The target is a bacterial NusG domain-containing protein. The site bound by this antibody Fv in the models consists mainly of β-strands and their connecting loops, with a small helical patch near the C-terminus.

Target sequence: MIKMKPGDWLILFLSLLLVPLSWSMTQSDSGAVAAIEVTVGDQPPVVYSIKDPQQITVAGDIGNSVIEIRDGRVRMISSPGKRQLCVLSGWHQQSGDNIVCLPNKVGVSLISNRERFDGINF

Starting Fv: VH: EVQLVQSGAEVKKPGESLKISCKGSGYSFTNFFIGWVRQMPGKGLEWMGIINPSDSYTRYSPSFQGQVTISADKSISTAYLQWSSLKASDTAMYYCARTGVIVRSGKYGPYWGQGTLVTVSS VL: QSVLTQPPSVSGAPGQRVTISCTGSSSNIGDGYGVHWYQQLPGTAPKLLIYGDNGRPSGVPDRFSGSKSGTSASLAITGLQSEDEADYYCQSYDGSLSGKVFGGGTKLTVL

This is the structural model for those sequences.
């Protein structure tokens, strides 16, 4: 039979509180998507706001890919190639999401303000 | 090859309605957003709003929300900018533009129409 | 008042280098949003000159270049020519206004 003193309960409670509190603070700092980075092959990315509705046409290795930003979300609406995995993945709106169209070598990365400033844009 | 041809200059009186047009050719009209930009006499450029001709998704700058209507007829590859009641302060040059920055490709956006001069005076 | 501030005019002699500034704030350029530059020749529609801070569309001479630092961007024109005489506009996105914003424009005069 394990006996726990009042101090043991306090330590357990504080430990249980620290995990969700740390999680909450981390999520709040890096959770919201602010921008997307569009890459083609090995070229430097171009940054667009997720809140700026537009279409972006990108010439990849085998043809044009068309990216749509709408209502704080982004998707690939068309891309050349038989495997349409990047188009079929639909809308993305979470920081850390990626859309990759491999035949065309076009990528879209969804990033938060924290990720943008930590990386220092060139 | 890509062309945006706007309707001709207009002279109107305050209180009259007006609908100006922007016809796109040389590309798949429904694949790109059309944006409208105002340039008042002797002034700079002002973003007004956009439309996706494929599904009529429309977004306005806050300054123009409720002041104009943006629409499109995809069957004739035409976008429209429309006022129900013109004011003298609506006197300006109005441009349509095909939006979509083409990153590192041979074709370049946005493509602009030639402009439509609208004069509103008594 | 434009959200992005540009000098009303700049001038230079043929062959010289000129720069046009575009000053924003922490809610637009300072948040890292791309800066685009347009050239508007007299009596014509604007034309994209620079995209995404420093990208140059095909057909734009390499004597045009863009840069960005902090809350400001700059367009540089080297080897100035008489046909460069035009109005130049910067454009970005402003998160507090939730929209595209333009600079007030700069008239370039070639002496």
């Amino acid at each position: 039979m394990i006996k726990m003193k009042p101090g043991d309960w306090l330590i357990l409670f504080l430990s249980l509180l620290l995990v969700p509190l740390s999680w909450s603070m981390t999520q709040s700092d890096s959770g919201a998507v602010a921008a997307i980075e569009v890459t083609v092959g090995d070229q430097p990315p171009v940054v667009y706001s997720i809140k700026d509705p537009q279409q972006i046409t990108v010439a990849g290795d085998i043809g044009n890919s068309v990216i749509e930003i709408r209502d704080g979300r982004v998707r690939m609406i068309s891309s050349p190639g038989k495997r349409q995995l990047c188009v079929l993945s639909g809308w993305h709106q979470q920081s850390g999401d990626n859309i990759v169209c491999l035949p065309n070598k076009v990528g879209v990365s969804l990033i938060s303000n924290r990720e943008r400033f930590d990386g220092i844009n060139f | 090859e890509v062309q945006l041809v706007q309707s001709g200059a207009e002279v109107k009186k305050p209180g009259e309605s007006l609908k100006i047009s922007c016809k796109g050719s040389g590309y798949s009209f429904t694949n790109f957003f059309i944006g409208w930009v105002r340039q008042m006499p002797g002034k700079g450029l002002e973003w007004m709003g956009i439309i996706n001709p494929s599904d009529s998704y429309t977004r306005y700058s806050p300054s123009f929300q409720g002041q104009v209507t943006i629409s499109a007829d995809k069957s004739i590859s035409t976008a429209y900018l429309q006022w129900s009641s013109l004011k003298a302060s609506d006197t300006a040059m109005y441009y349509c533009a095909r939006t979509g920055v083409i990153v590192r490709s041979g074709k370049y956006g946005p493509y602009w129409g030639q402009g439509t001069l609208v004069t509103v005076s008594s | 008042q434009s959200v992005l501030t540009q000098p009303p005019s700049v001038s230079g002699a043929p062959g010289q280098r000129v720069t046009i500034s575009c000053t924003g704030s922490s809610s637009n350029i300072g948040d890292g949003y791309g800066v685009h530059w347009y050239q508007q020749l007299p009596g014509t529609a604007p034309k994209l000159l620079i995209y995404g801070d420093n990208g140059r569309p095909s057909g734009v001479p390499d004597r045009f270049s863009g840069s960005k630092s902090g809350t400001s961007a700059s367009l540089a024109i080297t080897g100035l020519q008489s046909e460069d005489e035009a109005d130049y506009y910067c454009q970005s996105y402003d998160g507090s206004l939730s929209g595209k914003v333009f600079g007030g424009g700069t008239k370039l005069t070639v002496l």

All structures and binding outcomes here are computed, not measured. Residues are numbered sequentially along each chain; antibody residues are marked VH or VL, and unmarked ones belong to the target. Each variant is built on the baseline, the best design so far.

## VH Phe33Tyr and VH Val103Ile

VH Phe33 rests against Pro53, Gln54, Gln55 and Glu68, while VH Val103 touches Val46. How should a variant with VH Phe33Tyr and VH Val103Ile compare with the starting design?

Predicted binding improves greatly, and this becomes the baseline. VH Tyr33 keeps most of the ring's packing and hydrogen-bonds to Glu68, while VH Ile103 only grazes Thr57 and Val58. The new hydroxyl is a plausible contributor, but neither swap is tested alone.

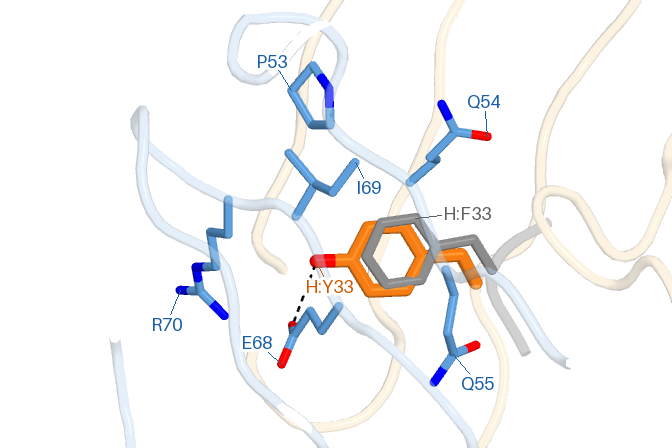
VH Phe33Tyr, with the old side chain gray, the new one orange, and target residues including Gln55 and Glu68 blue. Here and below, any dashes link polar atoms that lie close in one sampled model; the discussion ignores those that don't recur across predictions.

## VH Tyr108Ser and VL Gly34Gln

VH Tyr108 lies against Asn64, and VL Gly34 shares a backbone hydrogen bond with Val47. Should the combination of VH Tyr108Ser and VL Gly34Gln be avoided?

Not necessarily: it is predicted to be neutral, and the baseline stays. The pose shifts, with VH Ser108 making no lasting contact and VL Gln34 reaching the backbone of Asp118. Gains and losses across the interface may cancel.

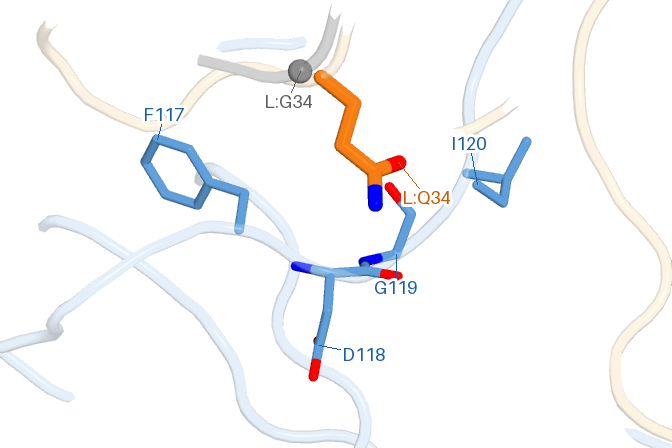
VL Gly34Gln near Asp118 and Ile120, with the old binder laid onto the new pose.

## VL Gly32Thr

VL Gly32, in CDR-L1, just brushes Val47 and Arg116. Is VL Gly32Thr bad news for binding?

Yes, predicted binding suffers badly, and the swap is dropped. No reliable pose emerges, so contacts cannot explain the loss. The loop may need glycine's small size or backbone freedom.

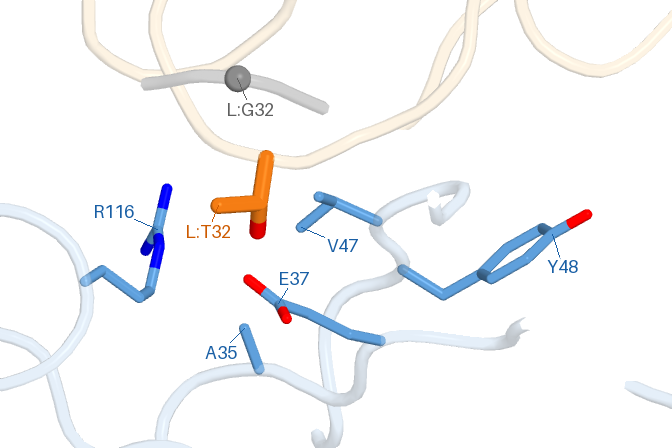
VL Gly32Thr near Val47 and Arg116, laid onto the earlier pose.

## VL Tyr93Phe

VL Tyr93, in CDR-L3, sits against Ser49 and Asp52. What is expected when VL Tyr93Phe removes its hydroxyl?

Predicted binding is comparable, so the baseline keeps tyrosine. Phenylalanine covers the same residues and also Lys51, suggesting that the hydroxyl is dispensable.

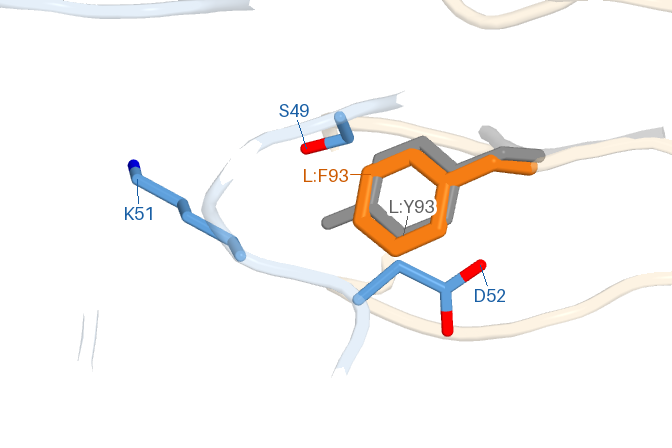
VL Tyr93Phe beside Ser49, Lys51 and Asp52.

## VL Tyr33Asn

VL Tyr33, in CDR-L1, leans on Tyr48 and Ser49. Should VL Tyr33Asn be avoided?

Yes, modelled binding drops, and tyrosine stays. Asparagine only skims Ser49 and Arg116, and the neighbouring VL Gly34 loses its backbone bond to Val47, although new bonds form elsewhere. The ring probably both covers this strand and steadies the loop against it.

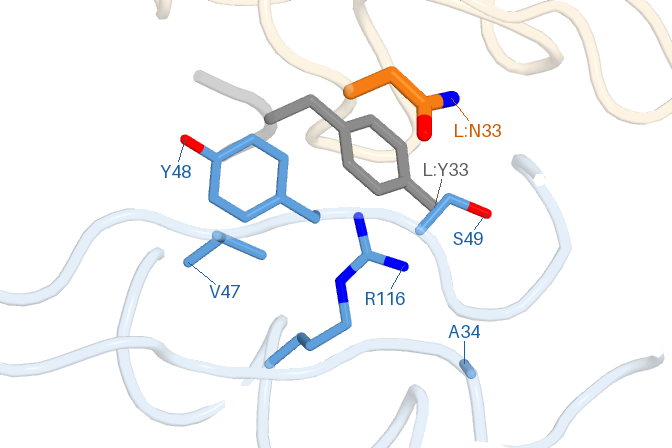
VL Tyr33Asn near Tyr48, Ser49 and Arg116.

## VH Ile102Arg

VH Ile102, in CDR-H3, makes glancing contact with Thr57 and Val58. Does VH Ile102Arg spell trouble?

Yes, computed binding weakens, and the baseline stands. Arginine does pack against Val58, so the contacts leave the loss unexplained. A long, charged side chain may suit this strand less well than a compact, nonpolar one.

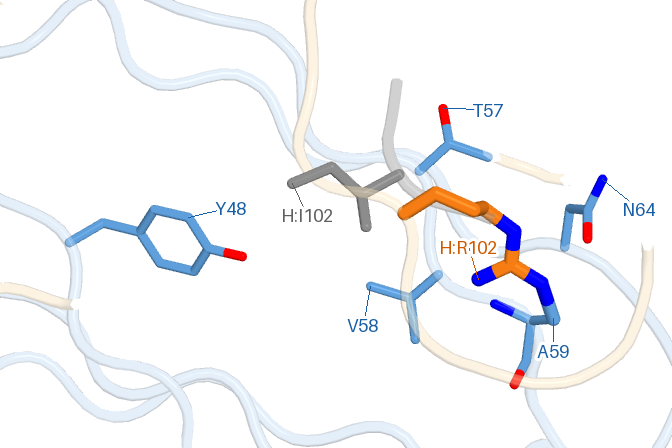
VH Ile102Arg beside Thr57, Val58 and Ala59.

## VH Tyr33Glu

VH Tyr33, in CDR-H1, covers Gln54, Gln55 and Glu68, hydrogen-bonding to Glu68 and, through its backbone, to Gln55. How is VH Tyr33Glu expected to fare against the baseline?

Binding is predicted to be severely impaired, and tyrosine is retained. The variant has no dependable pose. Glutamate removes the ring and would put negative charge beside Glu68, either of which could be costly.

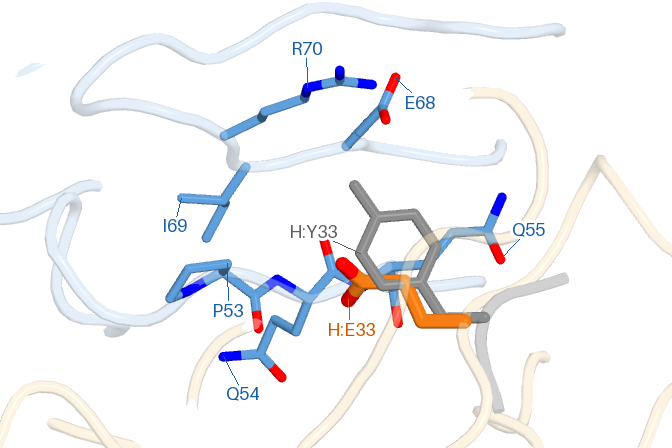
VH Tyr33Glu near Gln54, Gln55 and Glu68, laid onto the earlier pose.

## VH Tyr57Asp

VH Tyr57, in CDR-H2, lies across Pro53, Arg70 and Asp71 and hydrogen-bonds to Asp71. Is VH Tyr57Asp a swap to avoid?

Yes, predicted binding falls sharply, and the swap is discarded. The antibody cannot be placed with confidence. Aspartate might seem a partner for Arg70, but it probably cannot replace the ring's broad surface and may repel Asp71.

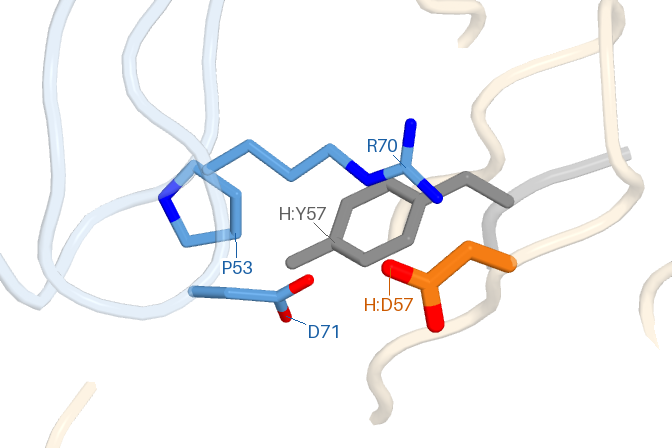
VH Tyr57Asp with Pro53, Arg70 and Asp71.

## VL Lys100Arg

VL Lys100, in CDR-L3, rests against Asp52 and forms a salt bridge with it. Is VL Lys100Arg bad news?

No, good news: predicted binding rises, and the variant becomes the baseline. Arginine keeps the salt bridge and adds a hydrogen bond to the Pro53 backbone, though VH Ile50 loses touch with Pro53. Its broad guanidinium group likely serves the acid and the backbone at once.

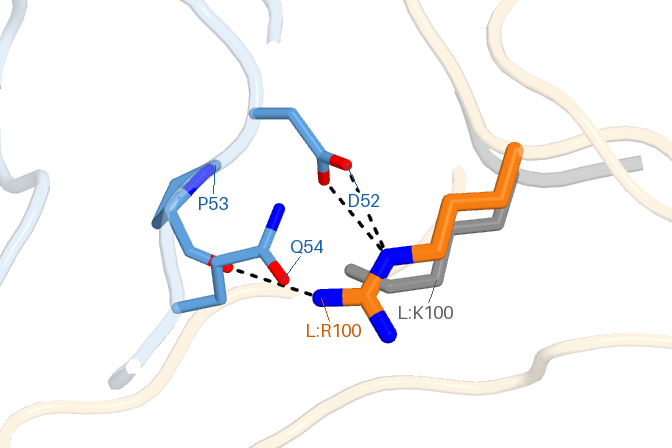
VL Lys100Arg beside Asp52, Pro53 and Gln54.

## VH Asp55Glu and VH Ile102Asp

VH Asp55 forms a salt bridge with Arg70, and VH Ile102 lightly touches Thr57. What outcome is expected from VH Asp55Glu together with VH Ile102Asp?

Modelled binding is far weaker, and neither swap is kept. No convincing pose is found. The longer acid could misalign the salt bridge, or VH position 102 could disfavor charge, as arginine there suggests; the pairing leaves the cause open.

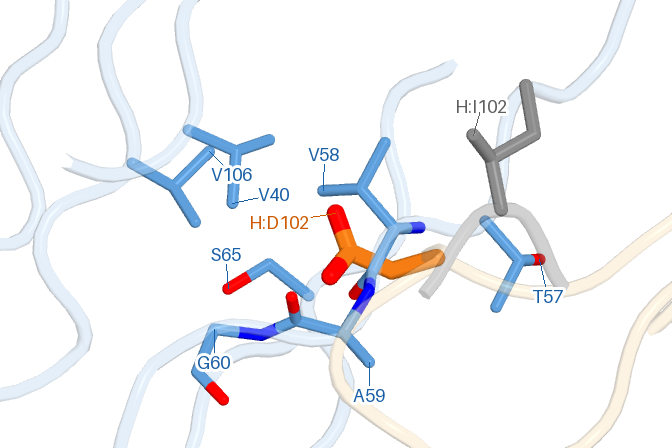
VH Ile102Asp near Thr57, Val58 and Ala59, laid onto the earlier pose.

## VL Gly32Asn

VL Gly32 still makes only faint contact with Val47 and Arg116. Should VL Gly32Asn be avoided?

Yes, predicted binding drops steeply, so glycine remains. The pose is again uncertain. Since both threonine and asparagine fare badly, threonine's β-branching is unlikely to be the whole problem, and there may be little room for a side chain.

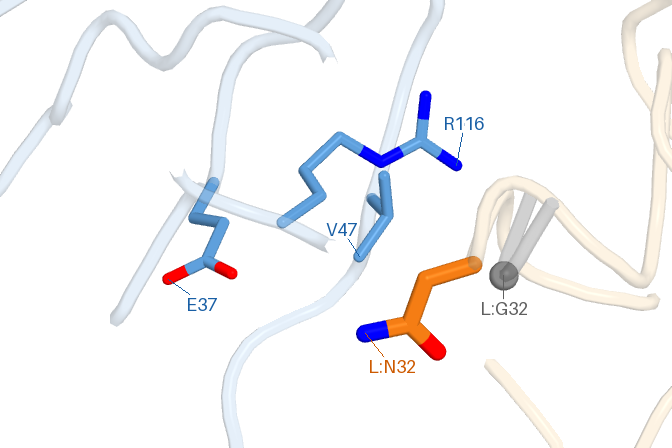
VL Gly32Asn near Glu37, Val47 and Arg116, laid onto the earlier pose.

## VL Gly34Ser

VL Gly34 meets Val47 backbone to backbone. Is VL Gly34Ser bad news for binding?

No, computed binding improves, and serine joins the baseline. It preserves that hydrogen bond, adds its own to the Val47 backbone and nestles against the residue. VL His36 now touches Tyr48, and VL Tyr51 touches Val46. A small hydroxyl side chain seems to reinforce the existing pairing.

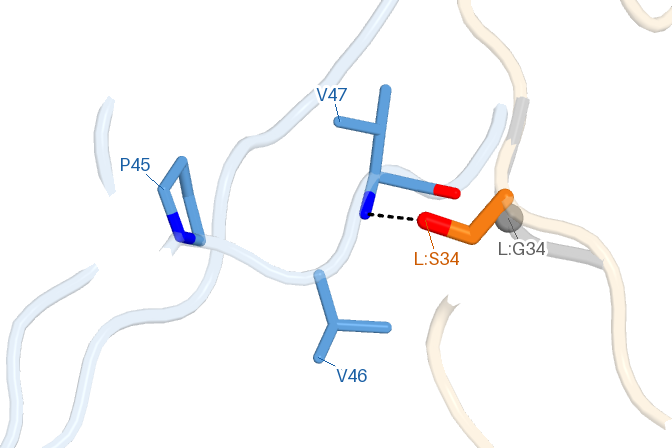
VL Gly34Ser beside Pro45, Val46 and Val47.

## VH Asn31Asp

VH Asn31, in CDR-H1, hydrogen-bonds through its backbone to Gln55. How should VH Asn31Asp compare with the baseline?

Expected binding is about the same, and asparagine stays. Aspartate makes the same backbone bond, which presumably depends little on the side chain.

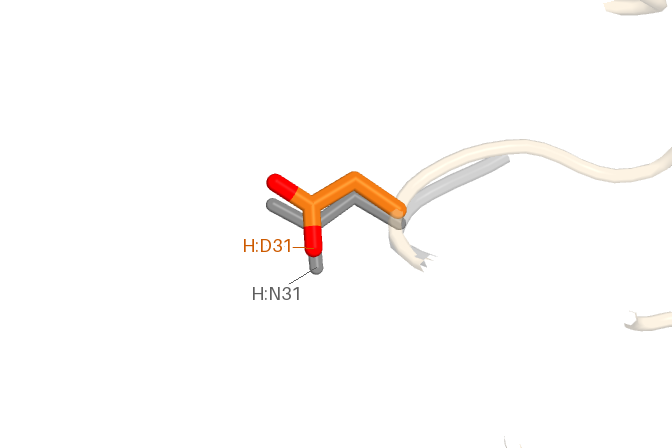
VH Asn31Asp, with no target residue close enough to be drawn.

## VL Ser34Met

VL Ser34 packs against Val47 and bonds to its backbone. Should VL Ser34Met be avoided?

Yes, predicted binding is far worse, and serine is kept. The pose shifts, methionine settles against Asp118 and Ile120, and VL Tyr33 and VL His36 leave Tyr48. A long side chain probably cannot fit beside Val47. The earlier glutamine variant also shifts, yet comes out neutral, perhaps helped by its hydrogen bond to Asp118 or its accompanying swap.

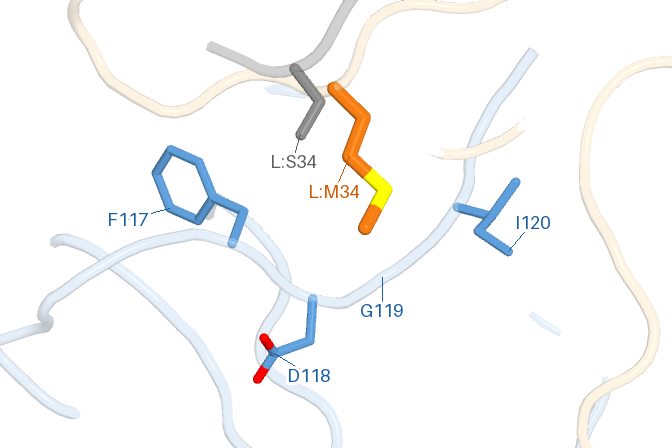
VL Ser34Met near Asp118 and Ile120, with the old binder laid onto the new pose.

## The resulting design

The best design carries VH Phe33Tyr, VH Val103Ile, VL Lys100Arg and VL Gly34Ser. It is predicted to bind far better than the start, with a confidently modelled interface.

Final Fv: VH: EVQLVQSGAEVKKPGESLKISCKGSGYSFTNFYIGWVRQMPGKGLEWMGIINPSDSYTRYSPSFQGQVTISADKSISTAYLQWSSLKASDTAMYYCARTGVIIRSGKYGPYWGQGTLVTVSS VL: QSVLTQPPSVSGAPGQRVTISCTGSSSNIGDGYSVHWYQQLPGTAPKLLIYGDNGRPSGVPDRFSGSKSGTSASLAITGLQSEDEADYYCQSYDGSLSGRVFGGGTKLTVL

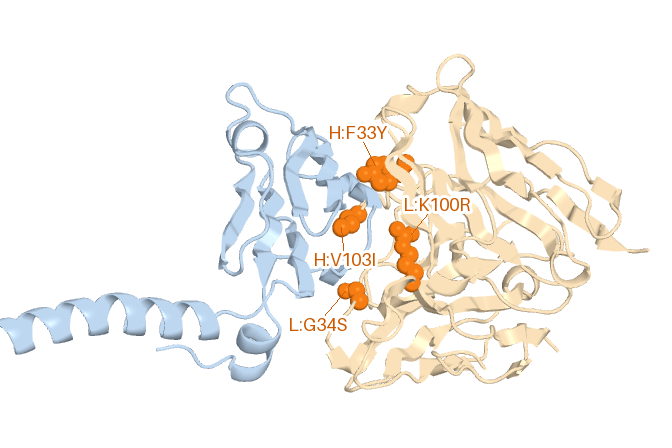
The whole final complex, with the target pale blue, the binder pale orange, and side chains that differ from the start as orange spheres.

## What this target wants

The predictions favor aromatic rings at VH 33, VH 57 and VL 33. Tyrosine suits the VH positions, apparently because it combines packing with hydrogen bonds to Glu68 and Asp71, while VL Tyr33 covers Tyr48 and Ser49. Among the charged contacts, arginine is preferred over lysine at VL 100, facing Asp52, and VH Asp55 pairs with Arg70.

Backbone pairing also carries the modelled interface. VH Gly100, VH Val101 and VH Ile103 run along Gln55, Thr57 and Ala59, with VH Ile103 packing against Val46 and Val58 in the final model. Beside Val47, the predictions favor a small serine at VL 34 and glycine at VL 32. They tolerate phenylalanine at VL 93 and aspartate at VH 31.

They disfavor trading the key tyrosines for smaller polar or acidic residues, enlarging VL Gly32, placing methionine at VL 34, and replacing the nonpolar VH Ile102 with a charged residue.